Client: The target is a bacterial type II toxin-antitoxin system mRNA interferase toxin of the RelE/StbE family.

Target sequence: MKAYEIQLSTRAKKQLKKLNPQIRDNIIPEIQKLATERFPNQFKHLTKHITADYRLRIGDYRVLYDVYDEDKVVLILVVGHRRDVYR

Starting minibinder: DRERLIEILRDAREDNESFASRLPEFAEALAEIIDQMIEKVRSGGVDTESERKAAFDVFSEAIDAYSPEAGKIPGGRFAVKIYKHVAWDLQ

Folding the sequences together gives this model.
Amino acid sequence: MKAYEIQLSTRAKKQLKKLNPQIRDNIIPEIQKLATERFPNQFKHLTKHITADYRLRIGDYRVLYDVYDEDKVVLILVVGHRRDVYR
Amino acid sequence: DRERLIEILRDAREDNESFASRLPEFAEALAEIIDQMIEKVRSGGVDTESERKAAFDVFSEAIDAYSPEAGKIPGGRFAVKIYKHVAWDLQ
């Protein structure tokens, strides 16, 4: 099995629902792609200041996520504008 | 500010309920702590930065205390990670 399961925290689900529909339509497909490619071109490994391991960049928006290879899960922790996500 | 903190804690409470059937002892312990934290926020007990840090350090320590047991159960380490991220974000 090659695809990972995408799981979202309640906070990430609510953040997606609050987004402008056009922006959400750009973000959801990129989140879904993480199931088959955990580290796409827009990813970054986060270090020192944030508990999430990775972020996905989509324009001015960010998705904070972790990858669990043993469980084959991508956990989406936070979705939001770059000014809000790192606060 | 209180409204933001309460919203974050309510989201954590909802995540807690979604794990409860799989992690009953962990879910029960964290549910009580989350509920206590919401009341503390409502009463103004976390209005200063020092009060928020102290209160959410208690929350983080409770998560750490249950993390070994939660890690033995499918989905448990994801719950732990969600709650630790919540604790970080509340500071």

Every structure and binding outcome here is a computed prediction, not a measurement.

How does the mutant R77Y/F78R/K81E fare?

Consultant: The starting binder has no reliable pose, so the old residues have no assignable partners. Computed binding goes down. The mutant is not convincingly placed either, leaving the cause unclear.

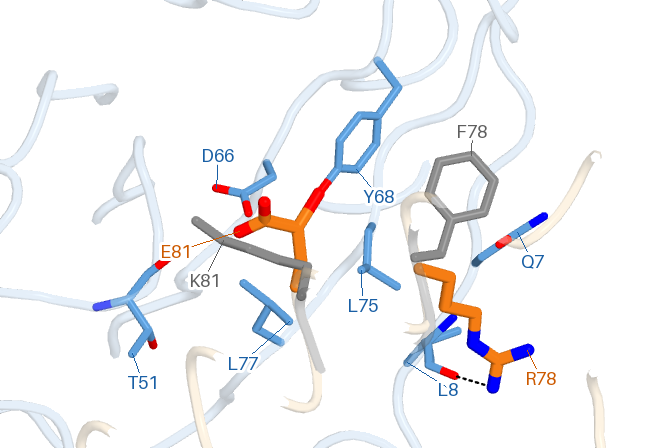
K81E and F78R near target Q7, D66 and Y68, with old side chains gray, new ones orange and target residues blue. The close-ups each come from a single predicted structure, whose polar contacts are dashed; the text goes by what most predictions agree on, which may be fewer bonds.

Client: What about R77Y/K81R, again from the start?

Consultant: The pair is predicted to be deleterious. With the pose still uncertain, no contacts explain why.

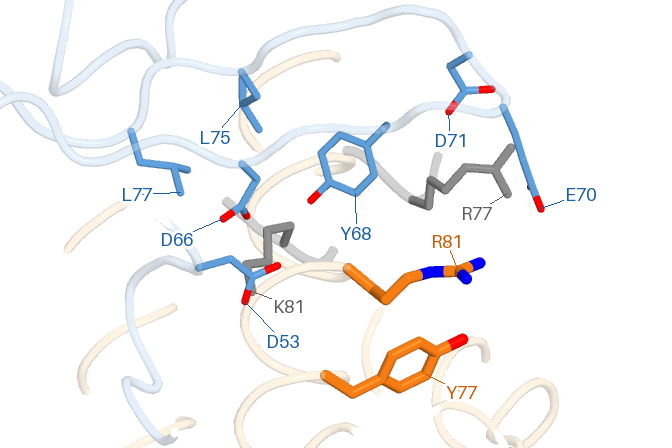
K81R and R77Y near target D53, D66 and Y68.

Client: And R77K/W88H, in the same helix?

Consultant: Computed binding goes up, making this the best design so far. A credible pose appears: binder K77 rests against target Y68 and forms a salt bridge with D71, while binder H88 meets target T51. Either substitution could be helping to seat helix 4.

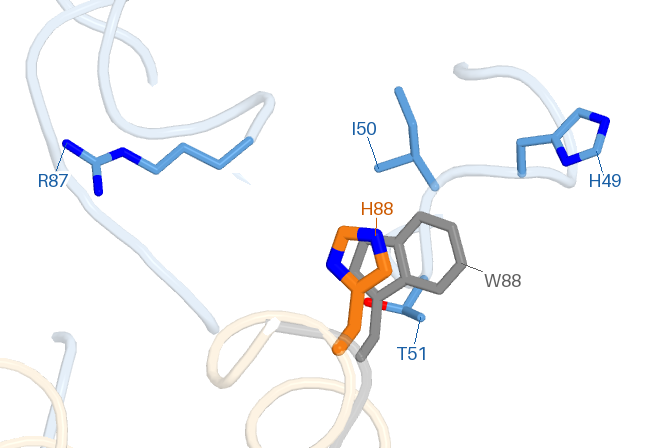
W88H near target H49, I50 and T51.

Client: What does Y66F/F78P/H85N do on top of that?

Consultant: Binder Y66 has no lasting target contact, F78 lies against target Q7, Y68, D71 and V73, and H85 hydrogen-bonds to target T51 and touches V78. The mutant is expected to enhance affinity greatly, and all three substitutions are kept.

P78 retains target Y68 and V73, N85 hydrogen-bonds to the T51 backbone, and F66 stays off the interface. Binder G75 gains a backbone hydrogen bond to target D71, and H88 reaches target I50, although the binder's E14 and K77 lose salt bridges. Proline often suits a helix's first turn, and smaller side chains may let helix 4 settle closer, but no substitution can be credited alone.

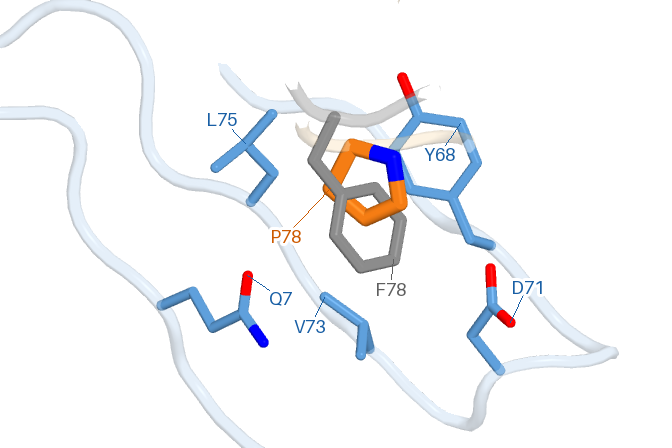
F78P near target Y68, D71 and V73.

Client: How about E7P/K81R?

Consultant: Binder E7 grazes target K18. Binder K81 hydrogen-bonds to the backbone of target I50 and T51, pairs with D66 and lies along L75 and L77. The result is predicted to be neutral, so neither is kept. R81 adds a salt bridge to target D53, but P7 makes no contact, and proline within helix 1 may offset any gain.

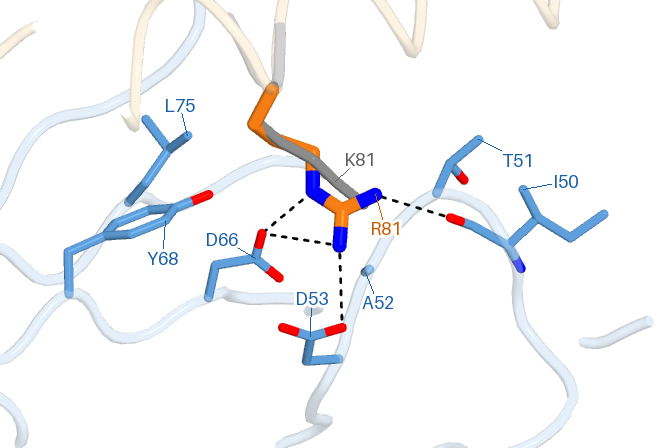
K81R near target I50, D53 and D66.

Client: And E14Y/P78A?

Consultant: Binder E14 touches target T10, and P78 sits on target Y68 and V73. Computed binding drops sharply. Y14 still meets T10, but A78 loses V73. Losing proline's packing and rigidity is a plausible cause, though the tyrosine may contribute.

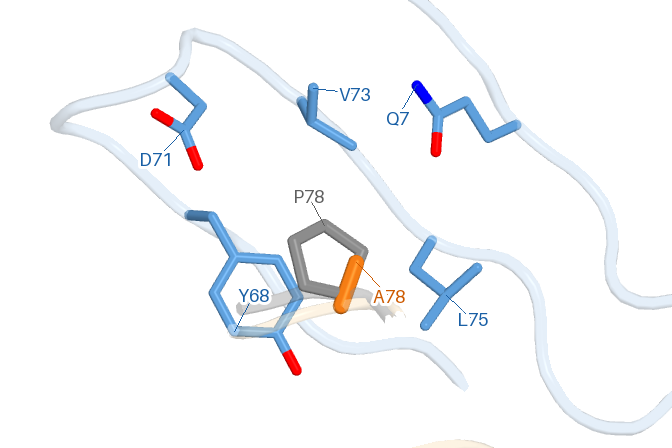
P78A near target Y68 and V73.

Client: What happens with V58R/K81R?

Consultant: Binder V58 is off the interface, and K81 has the contacts just described, including target D66. The pair is predicted to be beneficial and becomes the best design so far. R81 bridges both target D53 and D66 while retaining the I50 backbone bond and the leucine contacts, and binder H88 regains target T51. Arginine's broad charged group plausibly suits the two aspartates, though R58 may help without touching the target.

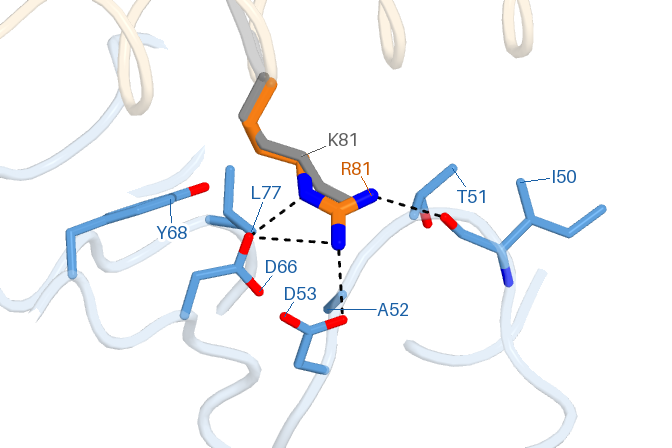
K81R near target T51, D53 and D66.

Client: What of E17A/A55L/D57R?

Consultant: None of these binder residues holds a target contact. The mutant is expected to reduce affinity. The replacements make no contact either, so the interface offers no explanation.

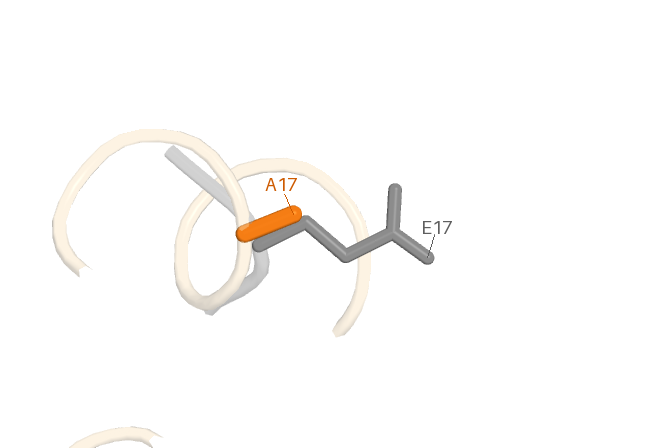
E17A, with no target residue close enough to show.

Client: And R2E/N16V/D57R?

Consultant: These also lack steady target partners. Computed binding falls steeply. The new residues stay off the target, yet binder R81 loses its packing against target T51, hinting at an indirect shift. D57R appears in both of these mutants but never alone, so it is only a suspect.

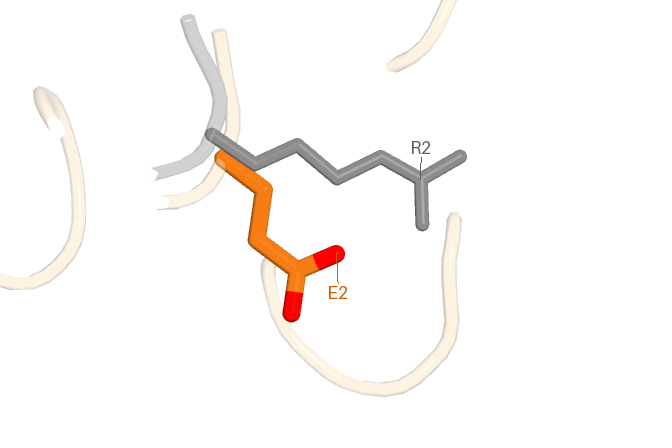
R2E, with no target residue near enough to draw.

Client: How does I38A/F59L do?

Consultant: Neither residue, in binder helices 2 and 3, engages the target. The pair is predicted to be deleterious. No contacts appear, and shrinking two hydrophobic side chains may loosen the binder's own packing.

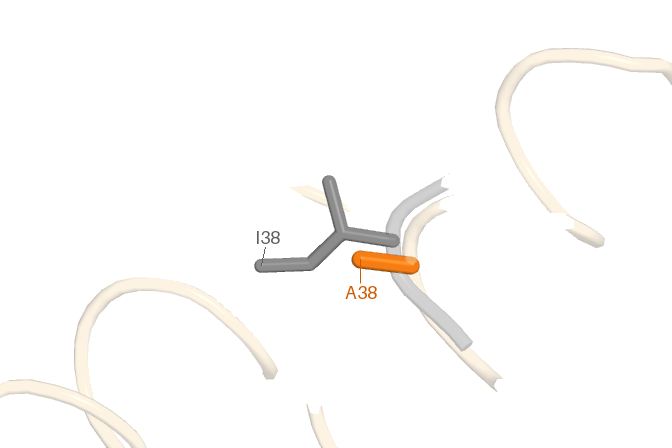
I38A, with no target residue in range.

Client: And E17A/S50A?

Consultant: Both binder residues are uninvolved at the interface. Computed binding is essentially unchanged, and the pair is not kept. The alanines touch nothing on the target, and the result suggests E17A was not the main problem earlier.

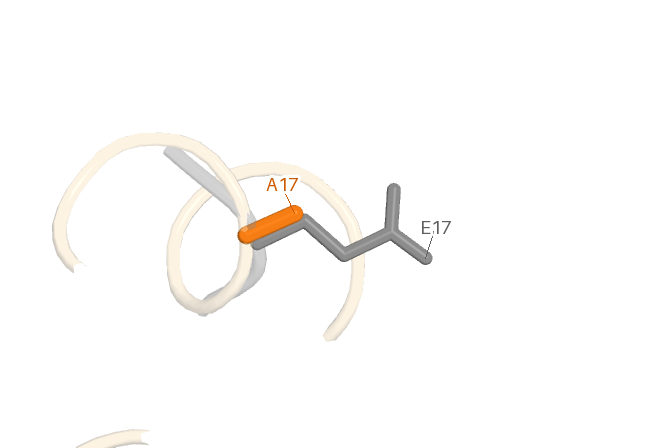
E17A, without any nearby target residue to show.

Client: What about F26Q/A65V?

Consultant: Neither binder residue has a regular target partner. This mutant is expected to reduce affinity substantially. The replacements have none either. Losing an aromatic ring and putting a branched valine in a helix might disturb the fold.

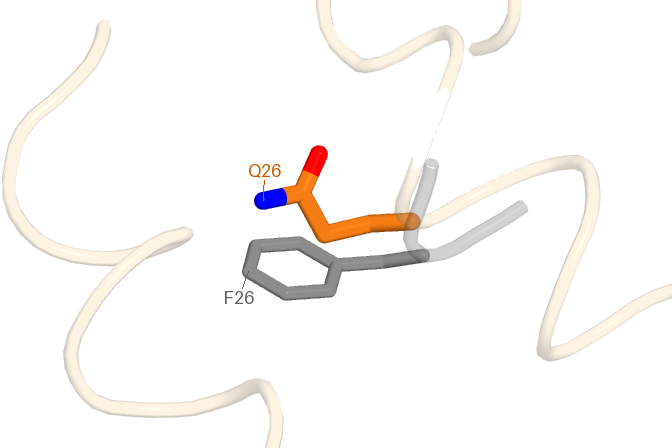
F26Q, with no target residue close enough to draw.

Client: And D11N/E32R/R81K?

Consultant: Binder D11 touches target T10 and forms a salt bridge with K14, E32 makes no contact, and R81 spans target D53 and D66. The combination is predicted to be neutral and is not adopted. N11 hydrogen-bonds to target K14 instead, and binder E14 picks up a salt bridge to that lysine. K81 loses D53 but keeps D66. Lysine therefore seems workable at 81, although the other changes may mask a cost.

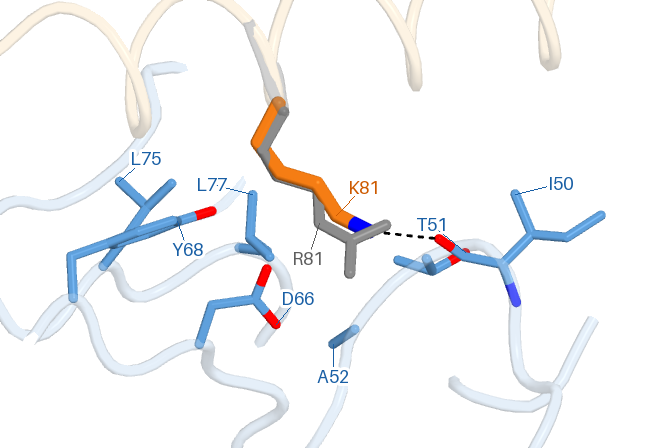
R81K near target I50, D66 and L75.

Client: What does E49P/E51Q do?

Consultant: These glutamates in binder helix 3 do not engage the target. Computed binding stays about level, so the best design so far stands. The replacements also make no contact, which fits a tolerant site.

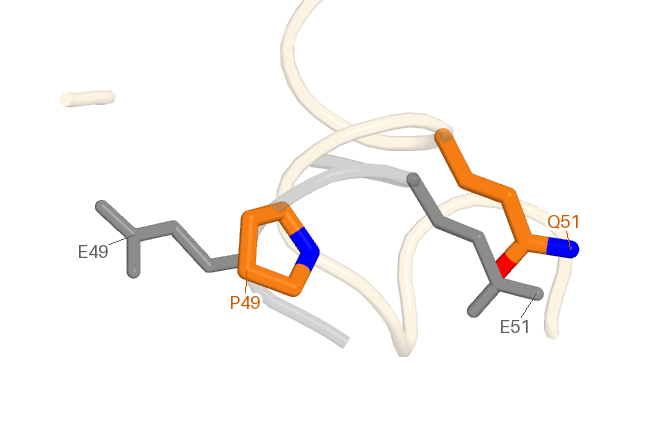
E49P and E51Q, with no target residue in range.

Client: How about E14P/G75F?

Consultant: Binder E14 rests on target T10, and G75, in a loop, hydrogen-bonds through its backbone to target D71. The pair is predicted to be strongly deleterious. F75 keeps that bond and adds packing on target D71 and V73. However, binder P14 and D15 both lose target T10, which hydrogen-bonds to binder N16 and E17 instead. Proline may distort helix 1, or the loop may need glycine's flexibility.

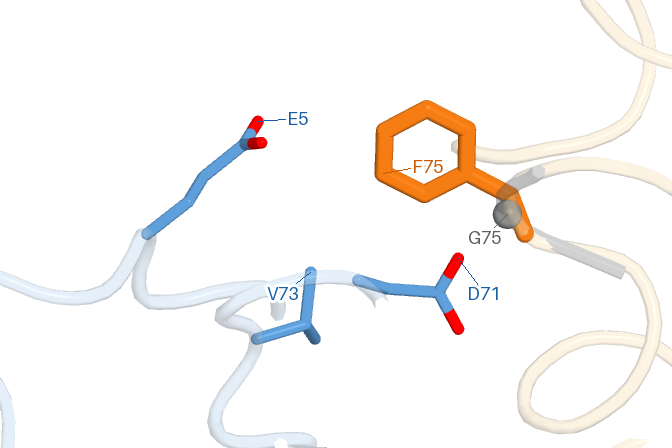
G75F near target E5, D71 and V73.

Client: And K77Y/P78I?

Consultant: Binder K77 lies against target Y68 and now pairs with E70, while P78 covers Y68 and V73. Computed binding goes down a long way, and no reliable pose remains. Removing both the charge and the proline may unseat the start of helix 4.

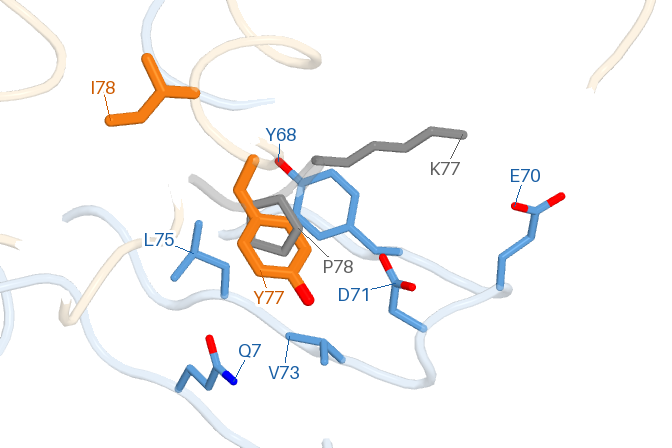
K77Y and P78I near target Y68, E70 and V73.

Client: What about P78M/R81V?

Consultant: Binder P78 sits on target Y68 and V73, and R81 links target I50, D53 and D66. The mutant is expected to reduce affinity severely, and its pose becomes uncertain. Valine can neither reach far nor pair with aspartates, though losing the proline may matter as much.

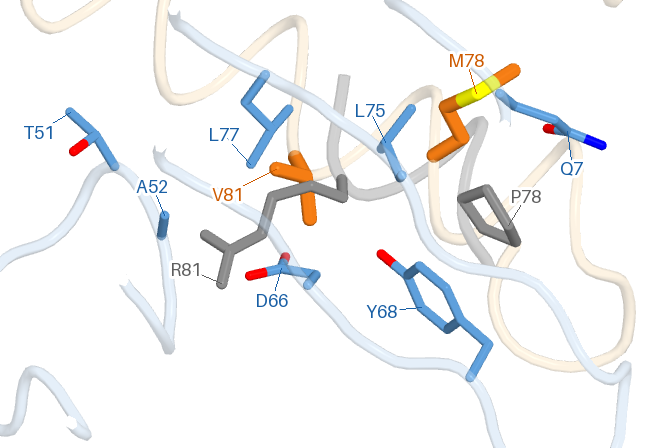
R81V and P78M near target D66, Y68 and L75.

Client: Which design is best overall, and what does this target want?

Consultant: The best carries V58R/Y66F/R77K/F78P/K81R/H85N/W88H. Its computed binding is far above the start's, with a confidently modelled interface.

Final sequence: DRERLIEILRDAREDNESFASRLPEFAEALAEIIDQMIEKVRSGGVDTESERKAAFDRFSEAIDAFSPEAGKIPGGKPAVRIYKNVAHDLQ

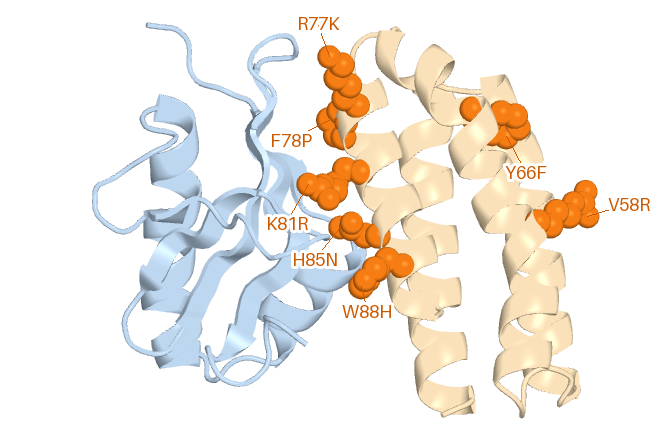
The final complex, with the target pale blue, the binder pale orange and side chains that differ from the start as orange spheres.

The predictions favor binder helix 4 lying across the target's strands and neighboring loops. They favor a long, positive side chain at 81, arginine or lysine, reaching target D66 past L75 and L77, with arginine also reaching D53. Proline at 78 fits target Y68 and V73, flanked by K77 pairing with target E70 and G75 bonding to D71. Further along, I82 supplies hydrophobic packing on target S9 and L75, polar N85 and H88 meet the target's I50–T51 loop, and D89 pairs with target R11.

In helix 1, the modelled interface uses acidic or polar side chains: binder E7 pairs with target K18, D11 with target K14, and E14 and D15 meet target T10.

The predictions argue against replacing P78, removing the positive charge at 77 or 81, combining proline at 14 with bulk at 75, and trimming the hydrophobic side chains at 26, 38 and 59. Each warning comes from substitutions made together, so individual blame remains uncertain.